# A nanobody against Bacillus ErfK/SrfK

The target is protein ErfK/SrfK from the Bacillus cereus group, possibly just one domain of it.

Target sequence: MSWNGRKIEKEQIGVLTLVDRADIYWQEPNGQLTKVKTVLPNERYPVYSKRKDGIYYIGNNSYIIDETGEKVRYEQIPSSILSNIYKRKYNVP

Starting binder, a 123-residue nanobody: QVQLQESGGGLVQAGGSLRLSCTASGRTFSTYAMGWFRQAPGKEREFVATVSSSGGSTDYADSVKGRFTISRDNAKNTVYLQMNSLKPEDTAVYYCAAGPSRSALRNQLVLYWGQGTQVTVSS

The predicted pose of the binder on its target:
Amino acid sequence: MSWNGRKIEKEQIGVLTLVDRADIYWQEPNGQLTKVKTVLPNERYPVYSKRKDGIYYIGNNSYIIDETGEKVRYEQIPSSILSNIYKRKYNVP
Amino acid sequence: QVQLQESGGGLVQAGGSLRLSCTASGRTFSTYAMGWFRQAPGKEREFVATVSSSGGSTDYADSVKGRFTISRDNAKNTVYLQMNSLKPEDTAVYYCAAGPSRSALRNQLVLYWGQGTQVTVSS
């Protein structure tokens, strides 16, 4: 399924666009984070879960974290689109 | 890579005070949020307090709010935990932690852990 001309990944809830430099953190099996790389303005990442405090799960045990909101812009996939995906997958009215 | 070393733990009577310090190795201390966690025997490690990279914002667990104060001195690469009105239930190993943000630390998304310092509060 697509939204704004982009393929929606399984379980994706939104898209993160970088407006400044940020870091990707990988969570090790023991729970500790490792900085994986720095990512650049205009890069885009799928979001699979989000917390109010700027913690974005981008898959593969990886996170982008932006507490101040100055590094990223988050766009949530419209609830109507997400609801239709859920109804088709799980046969829910 | 950053290494964290706590100090200032010890034995204190209930109602007393202690000040913990945590010194970081490395040039990037001022870019991290810093925090304190504690682990009592037989319990899971729990969040105690955080301070933003600039020192301008703090957050506390409800159980310590009003009694503990976190602060930092970026010139000395040091974070502090002032613990007042100590109770026996504050007995734990206290760990310093560094992370990308206060909210990350509160959710135990931690980049670097310290080795821990024992605090024992006698009745």

The target's site lies mostly on strands, which supply Y25, L33, I55, Y63 and I65, along with the polar Q27, Q32 and R51. Loops add N30 and the acidic D53 and E67. The starting nanobody meets this surface with its CDR3 loop. Numbering is sequential along each chain and follows no antibody scheme.

All structures and outcomes here come from computed models of the complex and their scoring, not from measurement. Each variant is built on, and compared with, the best design so far, called the reference.

## The hydrophobic patch

Q: Binder L111 packs against target Y25 and L33 and makes a backbone hydrogen bond to Q32. What does L111→Y do?

A: The variant scores far below the reference, and the model cannot place it reliably on the target. The larger ring may not fit the starting arrangement of the loop.

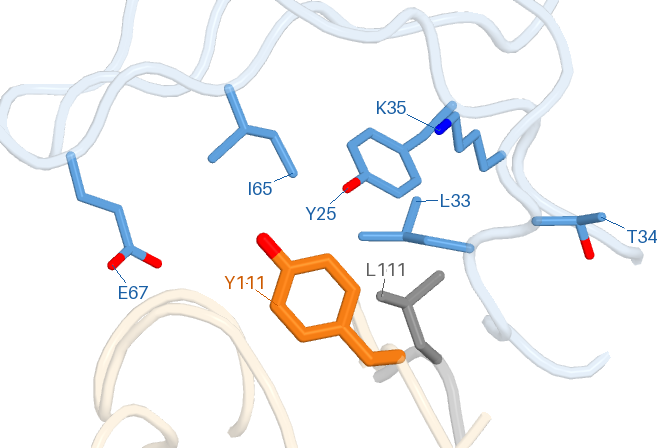
L111→Y near target Y25, L33, I65 and E67, with the old side chain gray, the new one orange and target residues blue. Throughout, dashed lines are the polar contacts of just the one model drawn; the discussion ignores those that don't recur across predictions.

Q: Binder P100 rests on target Y25, L33 and I65. How does P100→R fare?

A: Predicted affinity decreases sharply, and no dependable pose emerges. In this arrangement, a long charged side chain probably suits the nonpolar patch less well than proline's compact ring.

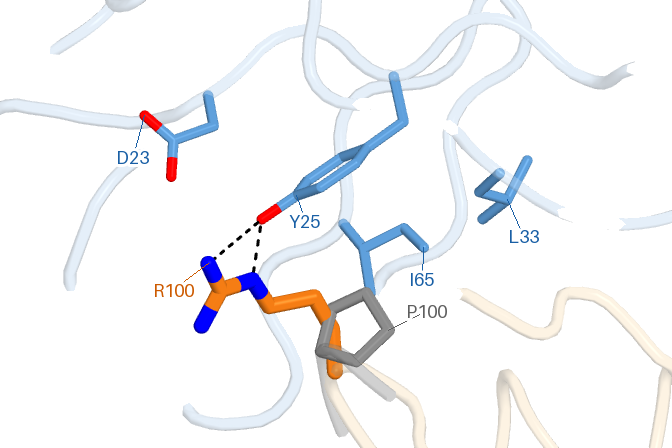
P100→R with target D23, Y25, L33 and I65.

Q: What about the opposite charge, P100→D, at the same contact with target Y25, L33 and I65?

A: The modelled interface deteriorates badly, again without a trustworthy pose. Burying a carboxylate against nonpolar groups is costly, which may explain it.

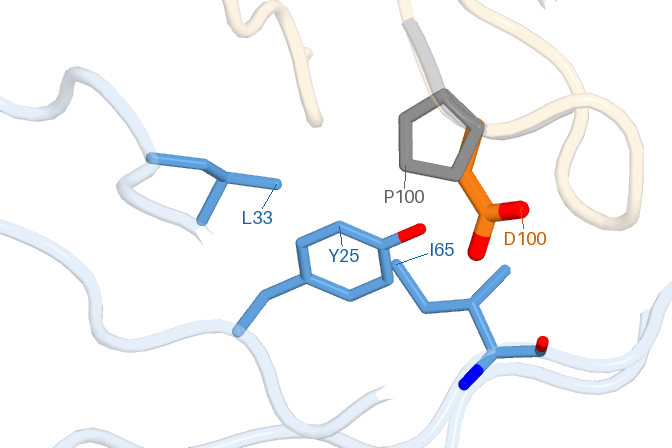
P100→D overlaid on the reference pose, with target Y25, L33 and I65.

## The patch and its charged borders

Q: Binder N107 hydrogen-bonds to target R51 and packs on R51 and I55, while L111 lies on Y25 and L33. What follows from N107→D with L111→Y?

A: The pair is predicted to strengthen binding and becomes the reference. D107 forms a salt bridge with target R51, while Y111 covers Y25, L33 and I65 and hydrogen-bonds to E67.

The pose also shifts. Binder P100 leaves target Y25 and L33 and picks up I55, binder S101 trades its E67 contact for a hydrogen bond to D53, and binder L109 now reaches R51. Since tyrosine alone scores poorly, the salt bridge may favor a pose with room for the ring, though N107→D is never tested alone.

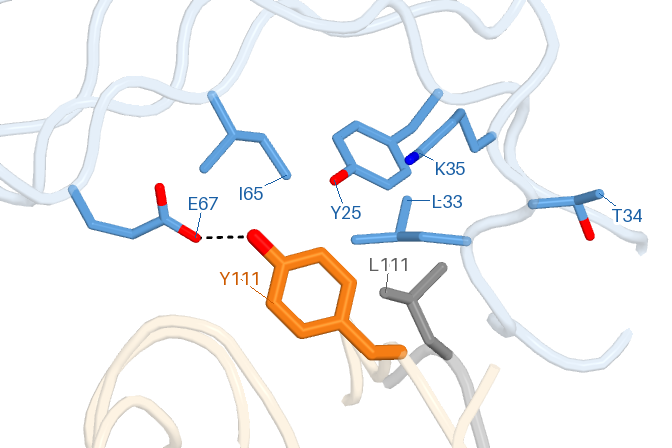
L111→Y with target Y25, L33, I65 and E67.

Q: Binder V110 pairs its backbone with that of target L33, and Y111 spans the patch to reach E67. What is the effect of V110→T with Y111→F?

A: This variant scores below the reference. T110 keeps the backbone bond. F111 keeps the packing and makes a backbone hydrogen bond to target Q32, but has no hydroxyl for E67. Either that loss or the more polar residue at 110 could be responsible.

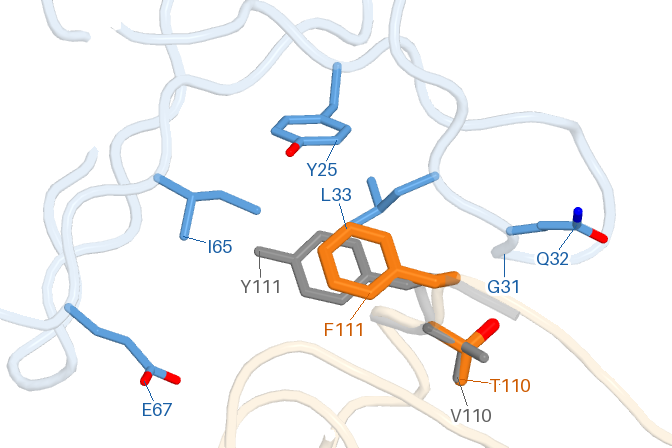
V110→T and Y111→F with target Y25, Q32, L33, I65 and E67.

Q: Binder T31, in CDR1, has no steady target contact, whereas Y111 touches target Y25, L33, I65 and E67. How do T31→R and Y111→I fare together?

A: Predicted affinity decreases. R31 finds no lasting partner, and I111 retains only target L33. Reduced coverage of the patch is the likelier cause.

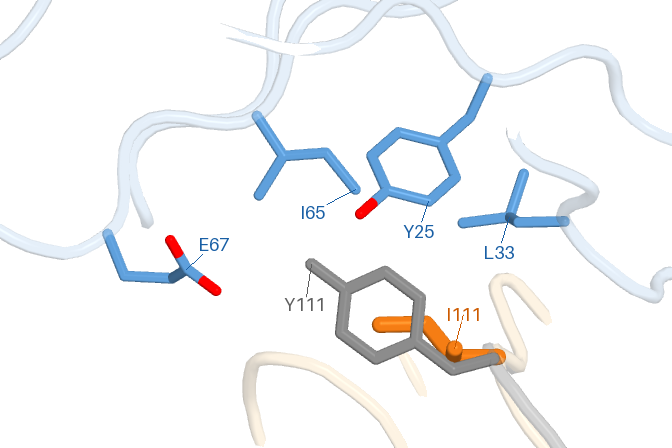
Y111→I with target Y25, L33, I65 and E67.

Q: Binder S101 hydrogen-bonds to target D53, and Y111 covers the patch. What happens with S101→Q and Y111→V?

A: The variant falls far below the reference, and its placement is too uncertain to read contacts from. Valine may be too short for the patch, or glutamine too long for serine's place beside D53.

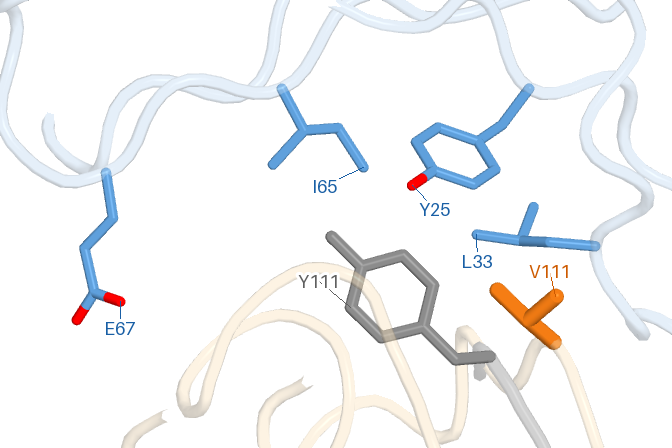
Y111→V with target Y25, L33, I65 and E67.

Q: Binder S103 hydrogen-bonds to target R51 and D53, and binder L109 packs against L33, R51 and Y63. What do S103→R and L109→I do?

A: They are predicted to weaken binding greatly. R103 loses the hydrogen bonds and only grazes target R51, K52 and D53, while I109 no longer reaches Y63. Repulsion from the target's basic residues and isoleucine's different branching may both contribute.

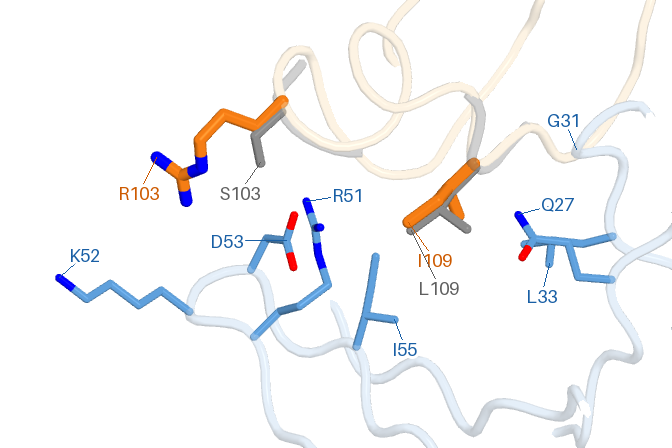
S103→R and L109→I with target L33, R51, K52, D53 and I55.

## Around target D53 and E67

Q: In the current reference, binder P100 packs against target I55, I65 and E67. What does P100→R do here?

A: The modelled interface improves, and R100 joins D107 and Y111 in the reference. It hydrogen-bonds to the backbones of target D53 and E67 and packs along D53, I55 and E67. The gain comes despite losing the hydrogen bonds from binder S103 to D53 and from binder Y111 to E67.

This same substitution scores poorly in the starting design. The likely difference is the shifted pose, which moves position 100 toward acidic loops where arginine's charge and hydrogen-bond donors are useful.

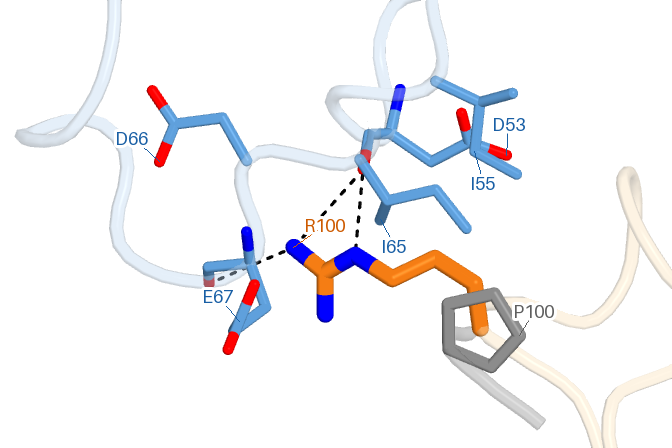
P100→R with target D53, I55, I65 and E67.

Q: Binder R100 bonds to the backbones of target D53 and E67, and binder D107 pairs with R51. What comes of R100→M with D107→S?

A: Predicted affinity drops steeply, and the model settles on no convincing pose. Methionine cannot supply arginine's hydrogen bonds and serine cannot form a salt bridge, so either loss could matter.

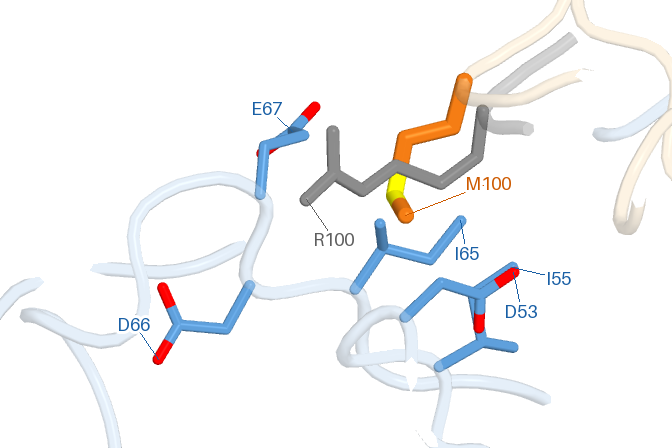
R100→M with target D53, I55, I65 and E67.

## CDR1 and the strand contact

Q: Binder T31 still makes no steady contact with the target. What does T31→R do by itself?

A: It scores about level with the reference and is not kept. R31 stays out of steady contact, although binder Y111 regains its hydrogen bond to target E67. That bond therefore seems to count for little here. The result also points toward Y111→I as the cause of the earlier decline with T31→R.

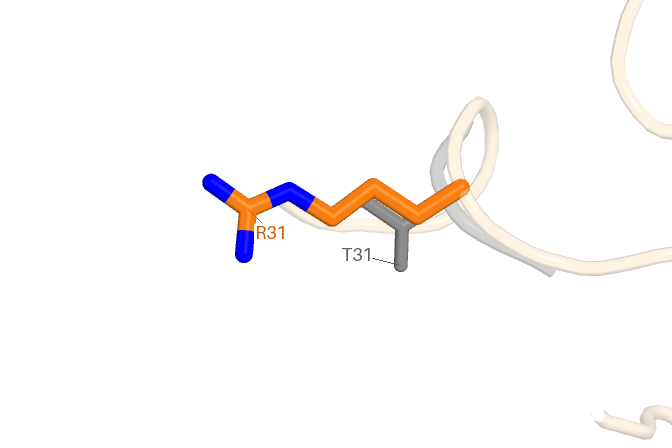
T31→R, with no target residue near enough to be drawn.

Q: Binder V110 makes backbone hydrogen bonds with target G31 and L33, and binder Y112 just brushes Q32. How do V110→H and Y112→Q fare?

A: The modelled interface deteriorates severely, leaving no reliable pose. Valine favors an extended backbone, so replacing it may disturb the strand-like pairing, but a role for Y112→Q cannot be excluded.

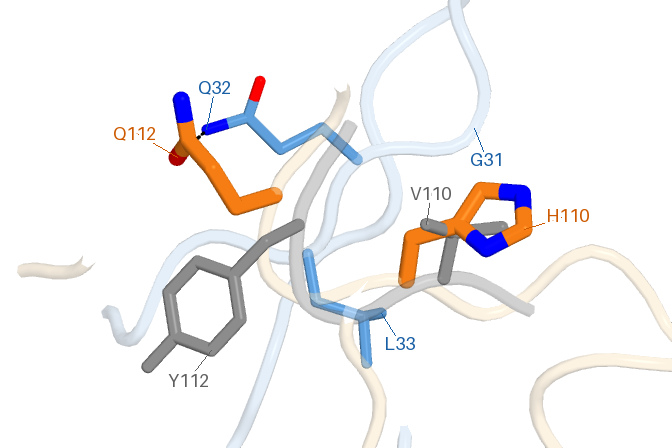
V110→H and Y112→Q with target G31, Q32 and L33.

## Beside target R51 and D53

Q: Binder R100 reaches target D53 and E67, while binder A104 lightly touches R51, D53 and I55. What follows from R100→H with A104→E?

A: The variant scores far lower and cannot be positioned with confidence. Histidine is shorter than arginine and mostly uncharged, and glutamate brings negative charge near target D53. Either could be at fault.

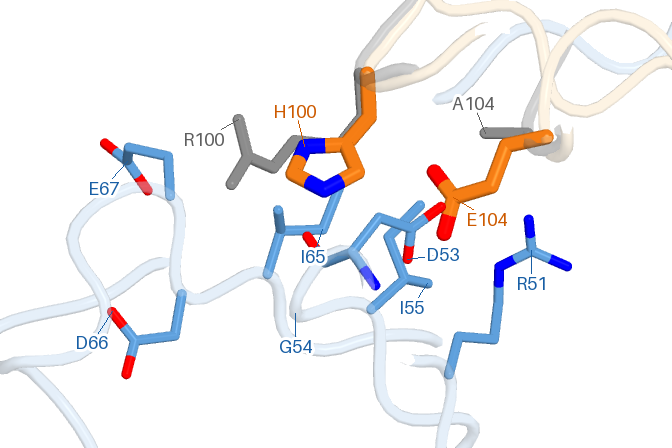
R100→H and A104→E overlaid on the reference pose, with target R51, D53, I55 and E67.

Q: Binder A104 makes only those light contacts, and D107 holds the salt bridge to target R51. What about A104→G with D107→G?

A: Binding is predicted to weaken markedly, with no credible pose. The carboxylate is gone, and the glycines may also make the loop too flexible.

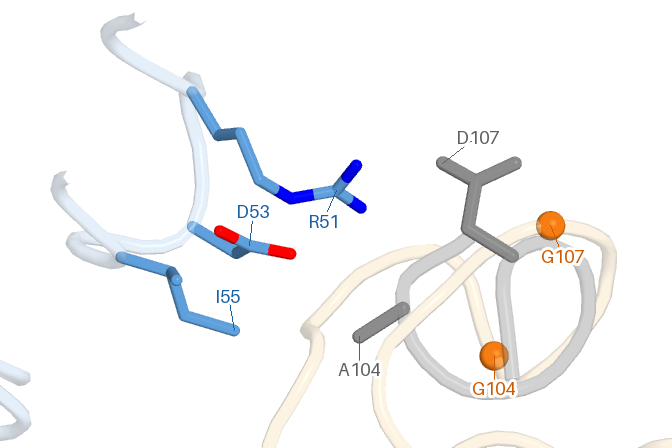
A104→G and D107→G overlaid on the reference pose, with target R51, D53 and I55.

## Around target L33

Q: Binder S101 hydrogen-bonds to and packs on target D53, and Y111 lies across Y25, L33 and I65. What do S101→T and Y111→M do?

A: Predicted affinity decreases greatly. T101 keeps serine's contacts. M111 retains target Y25 and I65 and gains a backbone hydrogen bond to Q32, but loses L33, while binder W113 now packs on Q32. Loss of the broad ring is a plausible cause, though these modest contact changes do not fully explain so large a drop.

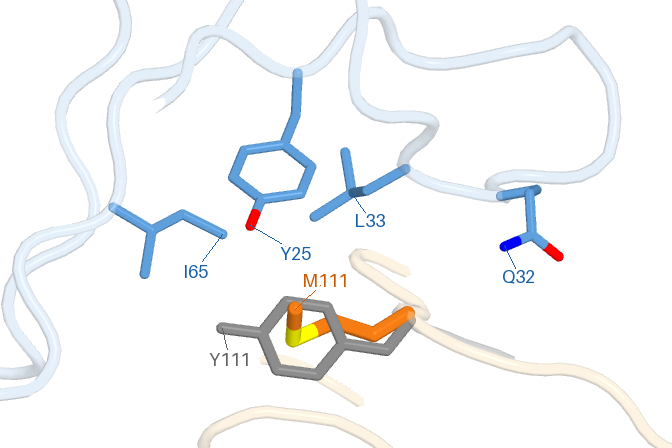
Y111→M with target Y25, Q32, L33 and I65.

Q: Binder L109 nestles among target L33, R51, I55 and Y63. How does L109→W fare?

A: It lands far below the reference, and the model finds no dependable placement. Tryptophan is probably too bulky for a space that leucine already fills.

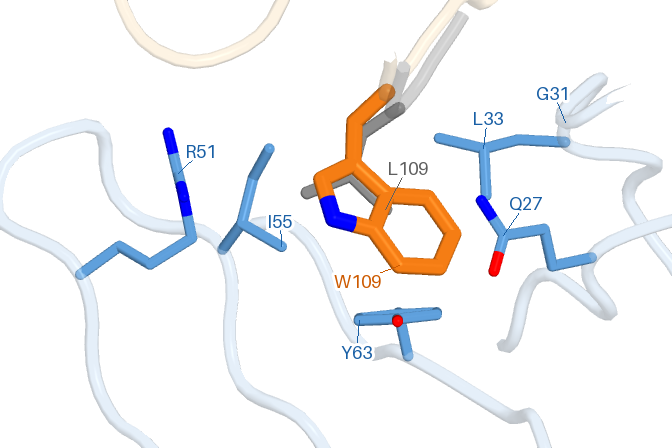
L109→W overlaid on the reference pose, with target L33, R51, I55 and Y63.

Q: Binder V110 pairs with target G31 and L33 through its backbone. What is the effect of V110→Y alone?

A: The modelled interface deteriorates sharply, and the pose becomes uncertain. Backbone contacts alone do not explain this, since tyrosine has the same backbone groups. Its ring may crowd neighboring residues or alter the loop's shape.

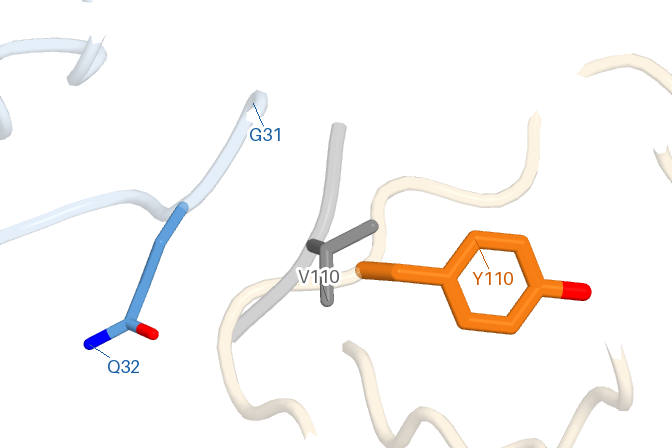
V110→Y overlaid on the reference pose, with target G31 and Q32.

Q: What does L109→G do at the binder's contact with target L33, R51, I55 and Y63?

A: It is predicted to weaken binding greatly, and no reliable pose remains. Glycine presumably leaves the space empty and loosens the loop. Together with the tryptophan and isoleucine variants, this suggests that both size and shape matter here.

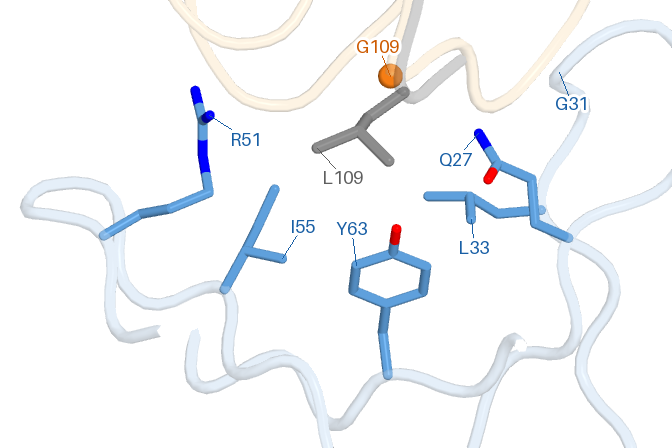
L109→G overlaid on the reference pose, with target L33, R51, I55 and Y63.

## What the target asks of a binder

The best design carries P100→R, N107→D and L111→Y. It scores far above the starting nanobody, and its predicted interface is moderately confident.

Its sequence: QVQLQESGGGLVQAGGSLRLSCTASGRTFSTYAMGWFRQAPGKEREFVATVSSSGGSTDYADSVKGRFTISRDNAKNTVYLQMNSLKPEDTAVYYCAAGRSRSALRDQLVYYWGQGTQVTVSS

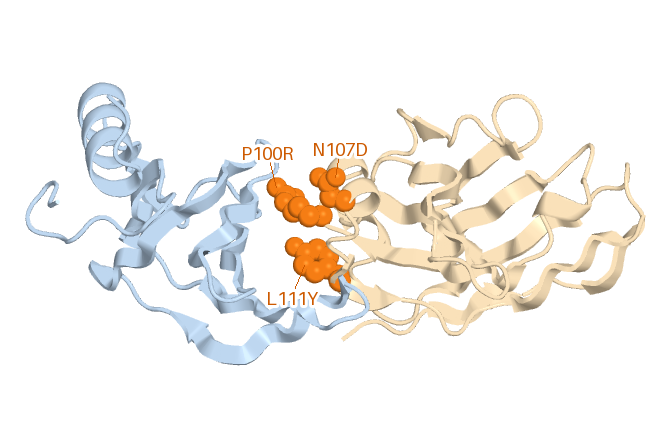
The whole final complex, with the target pale blue, the binder pale orange and side chains that differ from the start as orange spheres.

The predictions favor a CDR3 with a nonpolar center and charges matched to the target at its borders. In the center, binder 109 suits leucine against target L33, R51, I55 and Y63. Binder 110 suits valine, with its backbone paired to G31 and L33, and binder 111 suits tyrosine across Y25, L33 and I65.

At the borders, the models favor aspartate at binder 107 facing target R51, and arginine at 100 reaching D53 and E67. Serines at 101 and 103 hydrogen-bond to target D53 and R51 respectively. Binder Q108 and framework W113 add hydrogen bonds to target Q27 and N30, though neither is varied.

The predictions argue against a much larger or smaller residue at 109, a bulky ring at 110, and charge placed on the hydrophobic patch. Variants that remove D107 or R100, or replace Y111, also score lower, though always alongside another substitution. Above all, the favored residues depend on their setting: Y111 helps form a better-scoring design only in company with D107, and R100 is favored only once the pose has shifted.